# Mutating a nanobody against an RTX toxin-activating lysine-acyltransferase

The target is an RTX toxin-activating lysine-acyltransferase from Burkholderiales: MLQQAANRHTLLSELEWRVMPALVLNQAKLYLKDEAPVAFVSWAKLSEEVAQRYQAGPHQLTLADWASGEQIWLIDVFTPYGGAQEVLRNLREKVFAGQVLRQLVPVGSAQVKLVTWPATEAGTS

The starting nanobody, numbered sequentially along its chain: QVQLVESGGGSVQAGGSLRLSCAASGKLDSGFILGWFRQAPGKEREGVAALAVSSGKTYYADSVKGRFTVSLDNAKNTVYLQMNSLKPEDTALYYCAALRVRGSSRGIEGFTIYWGQGTQVTVSA

Every structure and binding effect here is computed rather than measured.

## S to Y at position 30, F to Y at position 111

Binder S30 in CDR1 grazes target L12, and F111 in CDR3 packs against target F40 and F78. Are these mutations likely to harm binding?

Yes, severely: no reliable complex is predicted. A hydroxyl may sit poorly among those aromatic rings, though either mutation could be responsible. The starting design remains the running best.

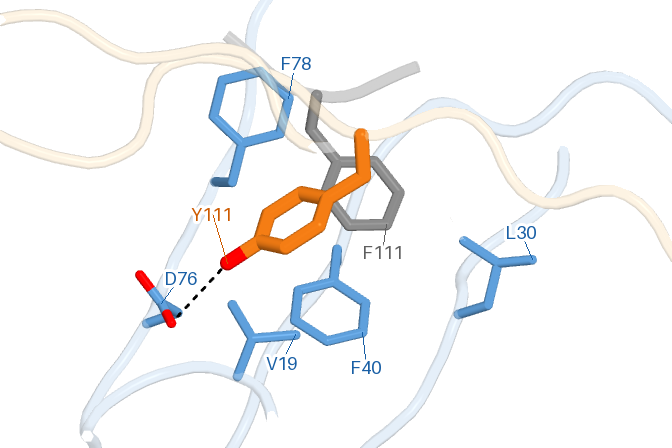
F to Y at position 111 near target F40 and F78, with the old side chain gray, the new one orange and target residues blue. Dashes in these pictures mark polar contacts in a single prediction; the description keeps to bonds found in a majority of the models.

## G to V at position 103, S to G at position 105

In CDR3, G103 brushes target L15, while S105 rests on target E14 and forms a backbone hydrogen bond with R18. Does this step strengthen or weaken the modelled complex?

It strengthens it, giving a new running best. V103 packs against target E14 and L15, and binder Y59 gains a hydrogen bond to the target's E16 backbone. Added nonpolar contact with the helix probably outweighs the hydrogen bonds lost at binder positions 105 and 106.

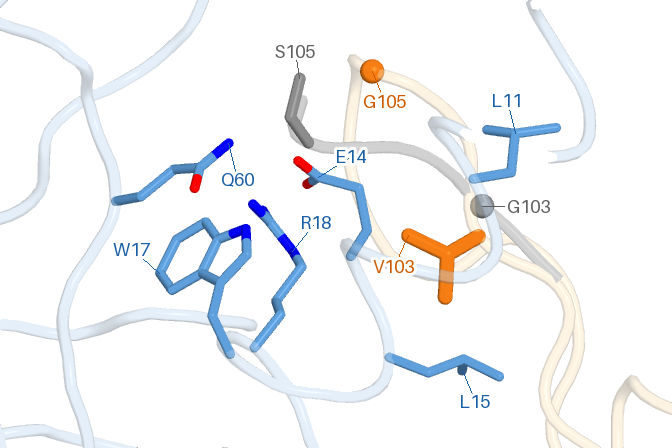
G to V at position 103 and S to G at position 105, near target E14, L15 and R18.

## V to A at position 103, G to D at position 107

Binder V103 covers target E14 and L15, and G107 skims target R18 and D76. Does this step do anything to binding?

Yes, predicted binding weakens greatly, so both mutations are dropped. The pose shifts, A103 hardly reaches L15, and D107 finds no steady partner. Lost packing and repulsion from target D76 are both plausible causes.

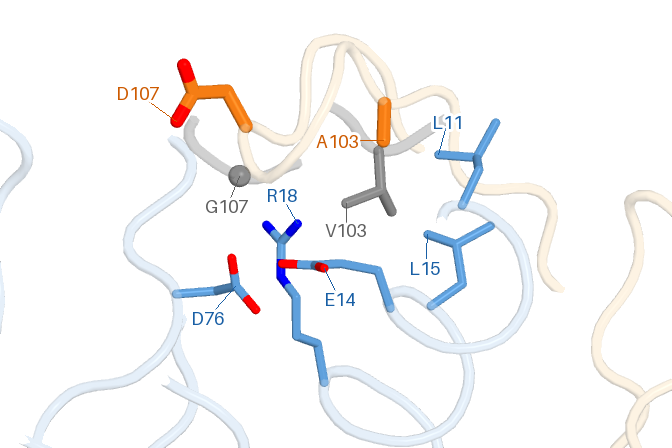
V to A at position 103 and G to D at position 107, near target L15, R18 and D76.

## S to D at position 30, E to T at position 109

Binder S30 now rests on target L12, and E109 in CDR3 grazes target F78. With these mutations, how would the binder fare?

Likely on par with the running best, which stays. D30 adds a salt bridge to target R8, while T109 remains peripheral. Competition from water may limit that bridge's value.

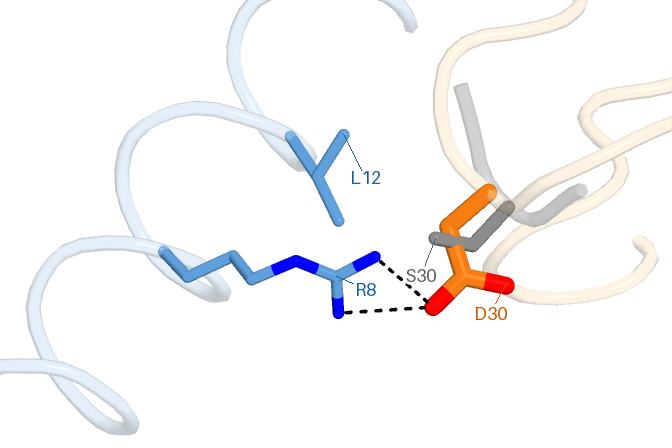
S to D at position 30, near target R8 and L12.

## L to M at position 51, G to M at position 110

Binder L51 in CDR2 brushes target M20, and G110 in CDR3 brushes target F78. Could you say whether these mutations are likely to hurt the interaction?

No, predicted binding stays about the same, and neither is kept. Both methionines make only glancing contact, so they probably bury little extra surface.

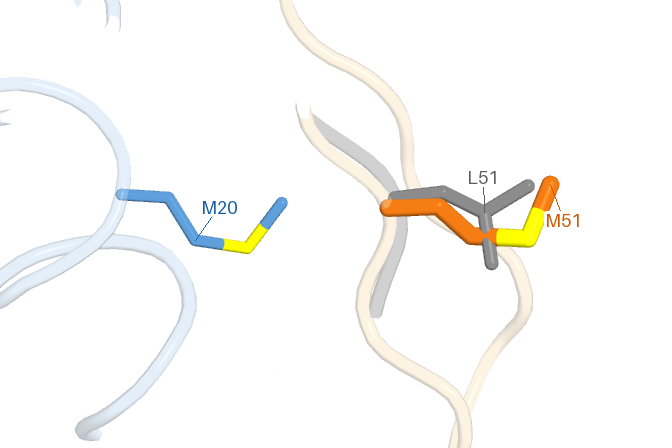
L to M at position 51, near target M20.

## S to T at position 30, Y to P at 59, I to N at 108, E to Y at 109

Binder Y59 in CDR2 spans target E16, M20, P21, V24 and L63. I108 in CDR3 lies against target F40, D76 and F78, S30 meets L12, and E109 grazes F78. Is this step likely to be harmful?

Yes, very: no dependable pose is predicted, and the step is discarded. Losing two broad nonpolar contacts is the likeliest cause, and proline may also distort the binder's strand.

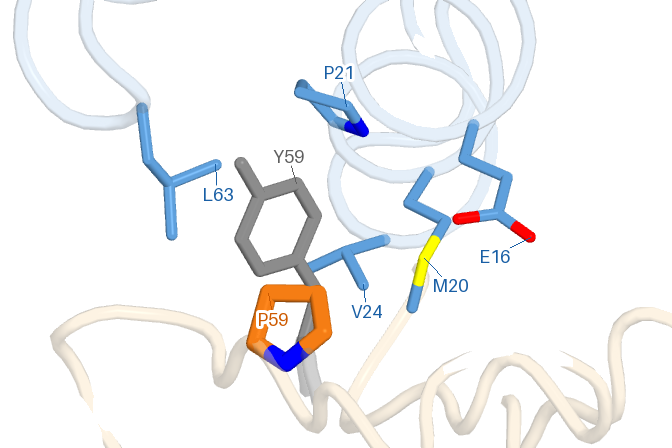
Y to P at position 59, near target E16, M20, P21, V24 and L63.

## Y to T at position 59, F to V at position 111

Binder Y59 covers the target helix and bonds to its E16 backbone, while F111 meets target F40 and F78. Do these mutations strengthen or weaken the modelled complex?

They weaken it and are dropped. T59 retains only V24 and L63, and V111 only F78. Both side chains seem too short for their patches.

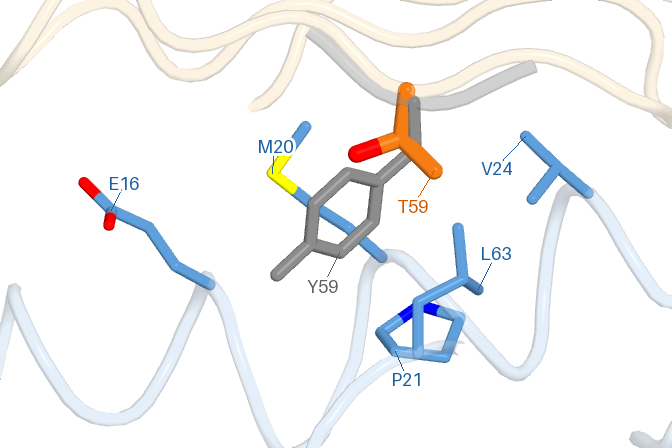
Y to T at position 59, near target E16, M20, V24 and L63.

## S to N at position 30, R to N at 106, I to T at 108, G to S at 110

Binder I108 contacts target F40, D76 and F78, and S30 contacts L12. Binder R106 skims target R18 and P106, and G110 skims F78. Does binding change at all?

Yes, it is predicted to weaken, so the running best stands. T108 gains a hydrogen bond to D76 but loses F40, and the other new residues make only light contact. Polar bonding may be a poor substitute for nonpolar packing here.

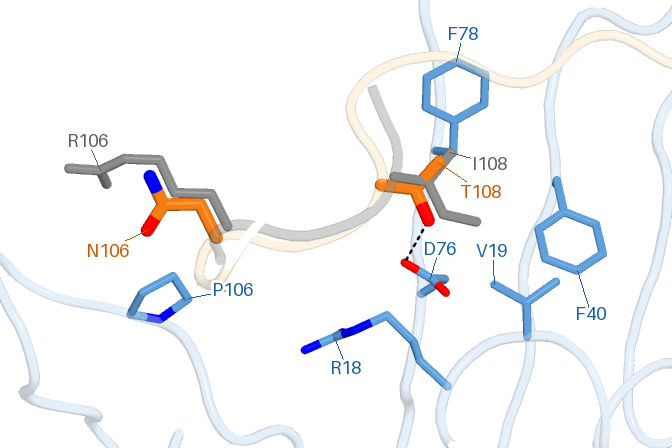
I to T at position 108 and R to N at position 106, near target F40, D76, F78 and P106.

## L to W at position 99, R to F at 106, F to L at 111, I to V at 113

In CDR3, L99 meets target L23, R106 skims target R18 and P106, F111 meets F40 and F78, and I113 has no steady partner. Carrying these mutations, how would the binder fare?

Likely better, and this becomes the running best. W99 extends to target L30 and F40, F106 packs on target P106, L111 adds P37, and V113 brushes L30 and P37. Fuller hydrophobic coverage probably explains the gain, though no single mutation can be credited.

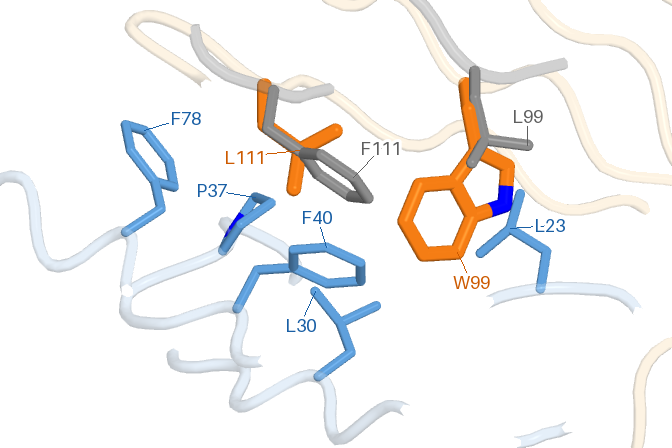
F to L at position 111 and L to W at position 99, near target L23, L30, P37 and F40.

## S to V at position 54, G to N at position 107

Binder S54 in CDR2 rests on target L12, and G107 skims target R18 and D76. Can you tell whether this pair is likely to hurt?

Yes, it likely hurts, and it is dropped. V54 keeps L12, but binder I108 loses target V19 and its backbone bond to D76. Despite new backbone bonds to target R18, the loop may fit less well without glycine.

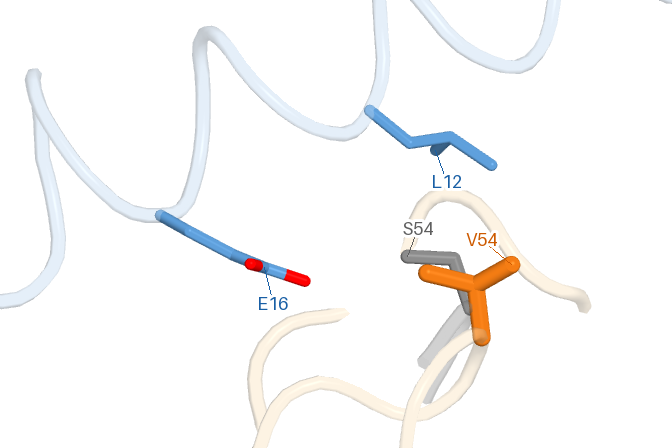
S to V at position 54, near target L12 and E16.

## K to R at position 57, W to L at 99, E to K at 109, L to I at 111

Binder K57 in CDR2 rests on target E16, and E109 grazes F78. W99 and L111 together cover target L23, L30, P37, F40 and F78. Is harm to binding likely?

Yes, predicted binding falls, and nothing is kept. R57 forms a salt bridge with E16, but L99 reaches only L23 and I111 loses P37. The bridge apparently cannot offset the thinner packing.

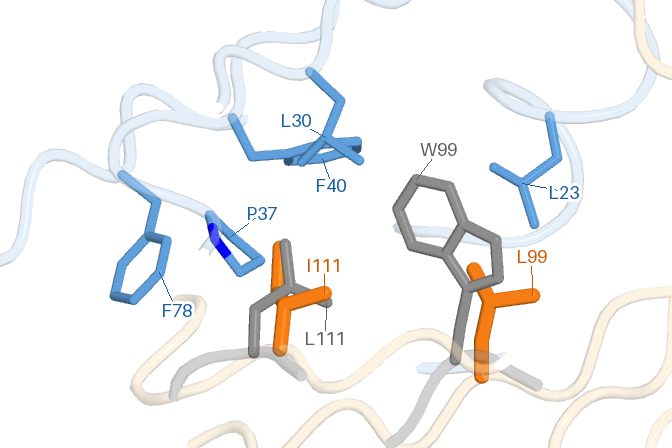
L to I at position 111 and W to L at position 99, near target L23, L30, P37 and F40.

## S to K at position 54, F to L at 106, G to S at 107, G to F at 110

Binder S54 meets target L12, and F106 meets target P106. The binder's glycines lie lightly against target R18, D76 and F78. Does this step strengthen or weaken the modelled complex?

It weakens it drastically, leaving no trustworthy pose, and is discarded. Replacing both glycines may strain CDR3, but the cause cannot be isolated.

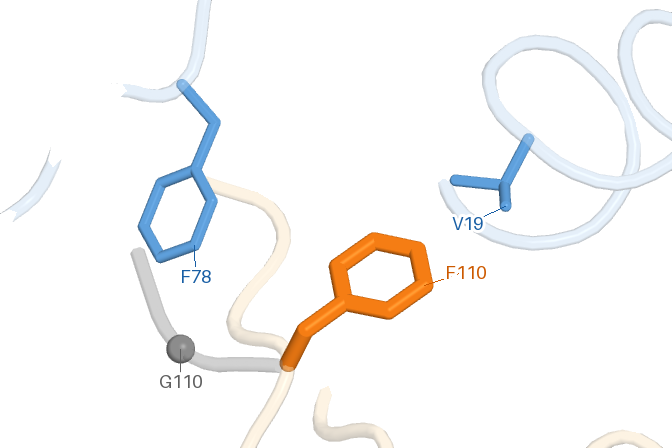
G to F at position 110, overlaid on the earlier design's pose near target V19 and F78.

## L to H at position 51, K to L at 57, S to K at 104, L to V at 111

Binder L51 brushes target M20, K57 meets E16, and S104 skims L11, E14 and R18. Binder L111 covers target P37, F40 and F78. Do these mutations affect binding?

Yes, they are predicted to weaken it and are dropped. L57 adds target M20 and L63, but V111 loses P37, K104 has no steady partner, and binder Y59 loses its hydrogen bond. These losses presumably dominate.

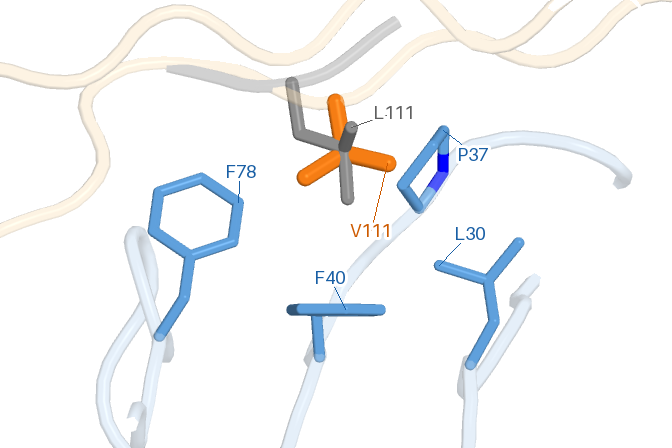
L to V at position 111, near target P37, F40 and F78.

## G to L at position 31, I to R at position 33

In CDR1, G31 grazes target L15, and I33 packs against target V19 and M20. How would a binder with this pair compare with the running best?

Likely far worse, with no credible pose, so the pair is discarded. Arginine probably pushes a charge against the helix's nonpolar face, and leucine may add crowding.

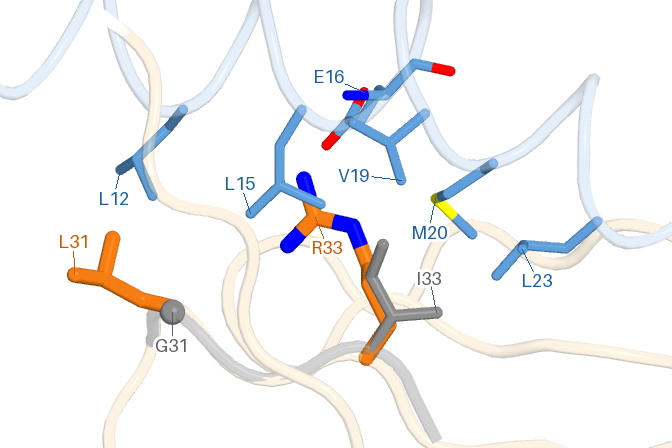
I to R at position 33 and G to L at position 31, overlaid on the earlier design's pose near target L15, V19 and M20.

## S to G at position 30, W to L at 99, F to Y at 106, E to K at 109

Binder W99 covers target L23, L30 and F40, and F106 meets target P106. Binder S30 skims target L12 and L15, and E109 skims F78. Would you expect these mutations to hurt?

Yes, they likely hurt, and the running best stands. L99 again loses L30 and F40, while the other positions keep their contacts. That points to the missing tryptophan, although K109 accompanies both of its reversions.

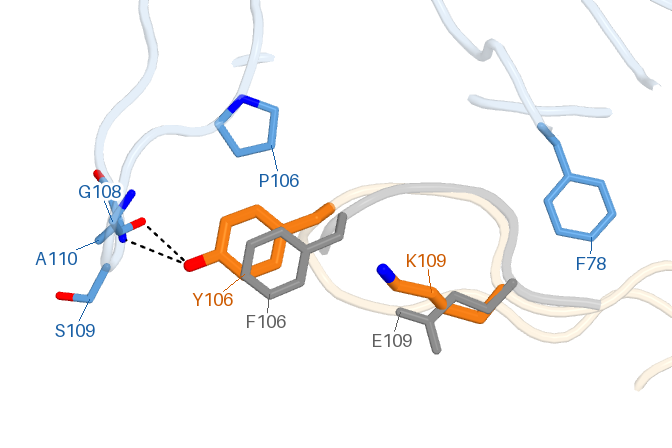
F to Y at position 106 and E to K at position 109, near target F78 and P106.

## A to W at position 50, A to F at position 52

In CDR2, A50 brushes target M20 and V24, and A52 packs against M20. Are these mutations likely to be harmful?

Yes, predicted binding is far weaker, and both are dropped. W50 reaches target L23 and F52 spreads over L15, E16 and M20, but binder I33 and F37 lose their hold on the helix. The rings probably wedge it away.

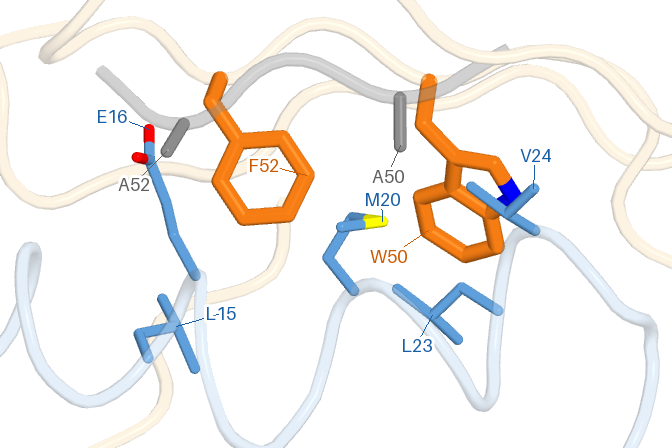
A to F at position 52 and A to W at position 50, near target L15, E16, M20 and L23.

## Y to W at position 59, S to N at 104, I to Y at 108, L to F at 111

Binder Y59 lies along the target helix, and S104 skims it. I108 and L111 pack around target F40 and F78. Does this step strengthen or weaken the modelled complex?

It weakens it severely, with no reliable pose, and is discarded. Larger rings may overfill these sites, although F111 is accommodated in earlier designs.

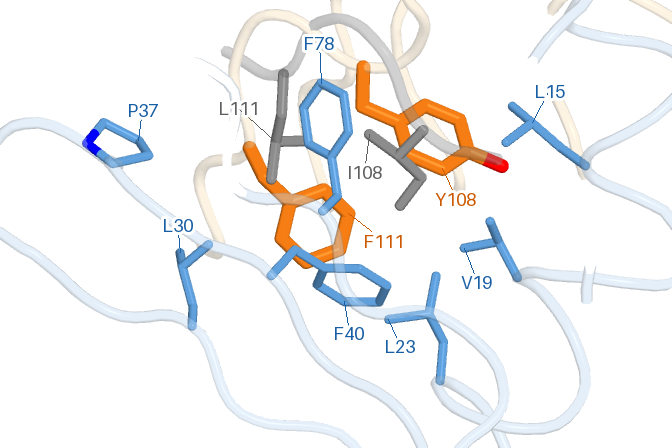
I to Y at position 108 and L to F at position 111, near target V19, P37, F40 and F78.

## The overall best and what this target wants

The best design carries W99, V103, G105, F106, L111 and V113, and is predicted to bind far better than the start: QVQLVESGGGSVQAGGSLRLSCAASGKLDSGFILGWFRQAPGKEREGVAALAVSSGKTYYADSVKGRFTVSLDNAKNTVYLQMNSLKPEDTALYYCAAWRVRVSGFGIEGLTVYWGQGTQVTVSA

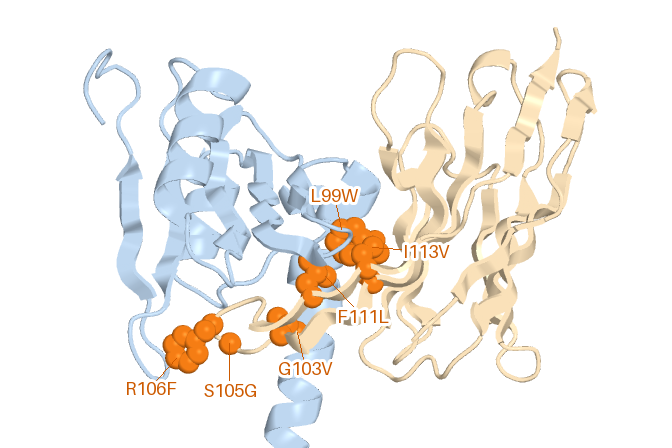
The final complex, with the target pale blue, the binder pale orange and side chains that differ from the start as orange spheres.

The predictions favor close nonpolar packing on two target surfaces. Along the helical stretch from L11 to V24, the binder supplies V103, I33, framework F37 and Y59, with small residues at positions 50 and 52. Binder S55 and Y59 hydrogen-bond to target E16, and the G47 backbone to target N26.

Around target L30, P37, F40 and F78, the predictions favor binder tryptophan at 99, isoleucine at 108 and leucine at 111, with F106 against target P106 nearby. Glycine looks safest at binder position 107, since every step replacing it fares worse.

Most of these preferences are inferred from combined mutations. They argue against shortening the main packing residues, putting polar or charged groups at binder positions 33 and 108, and forcing bulky rings into 50 and 52. Added salt bridges bring no predicted net gain in the combinations tried.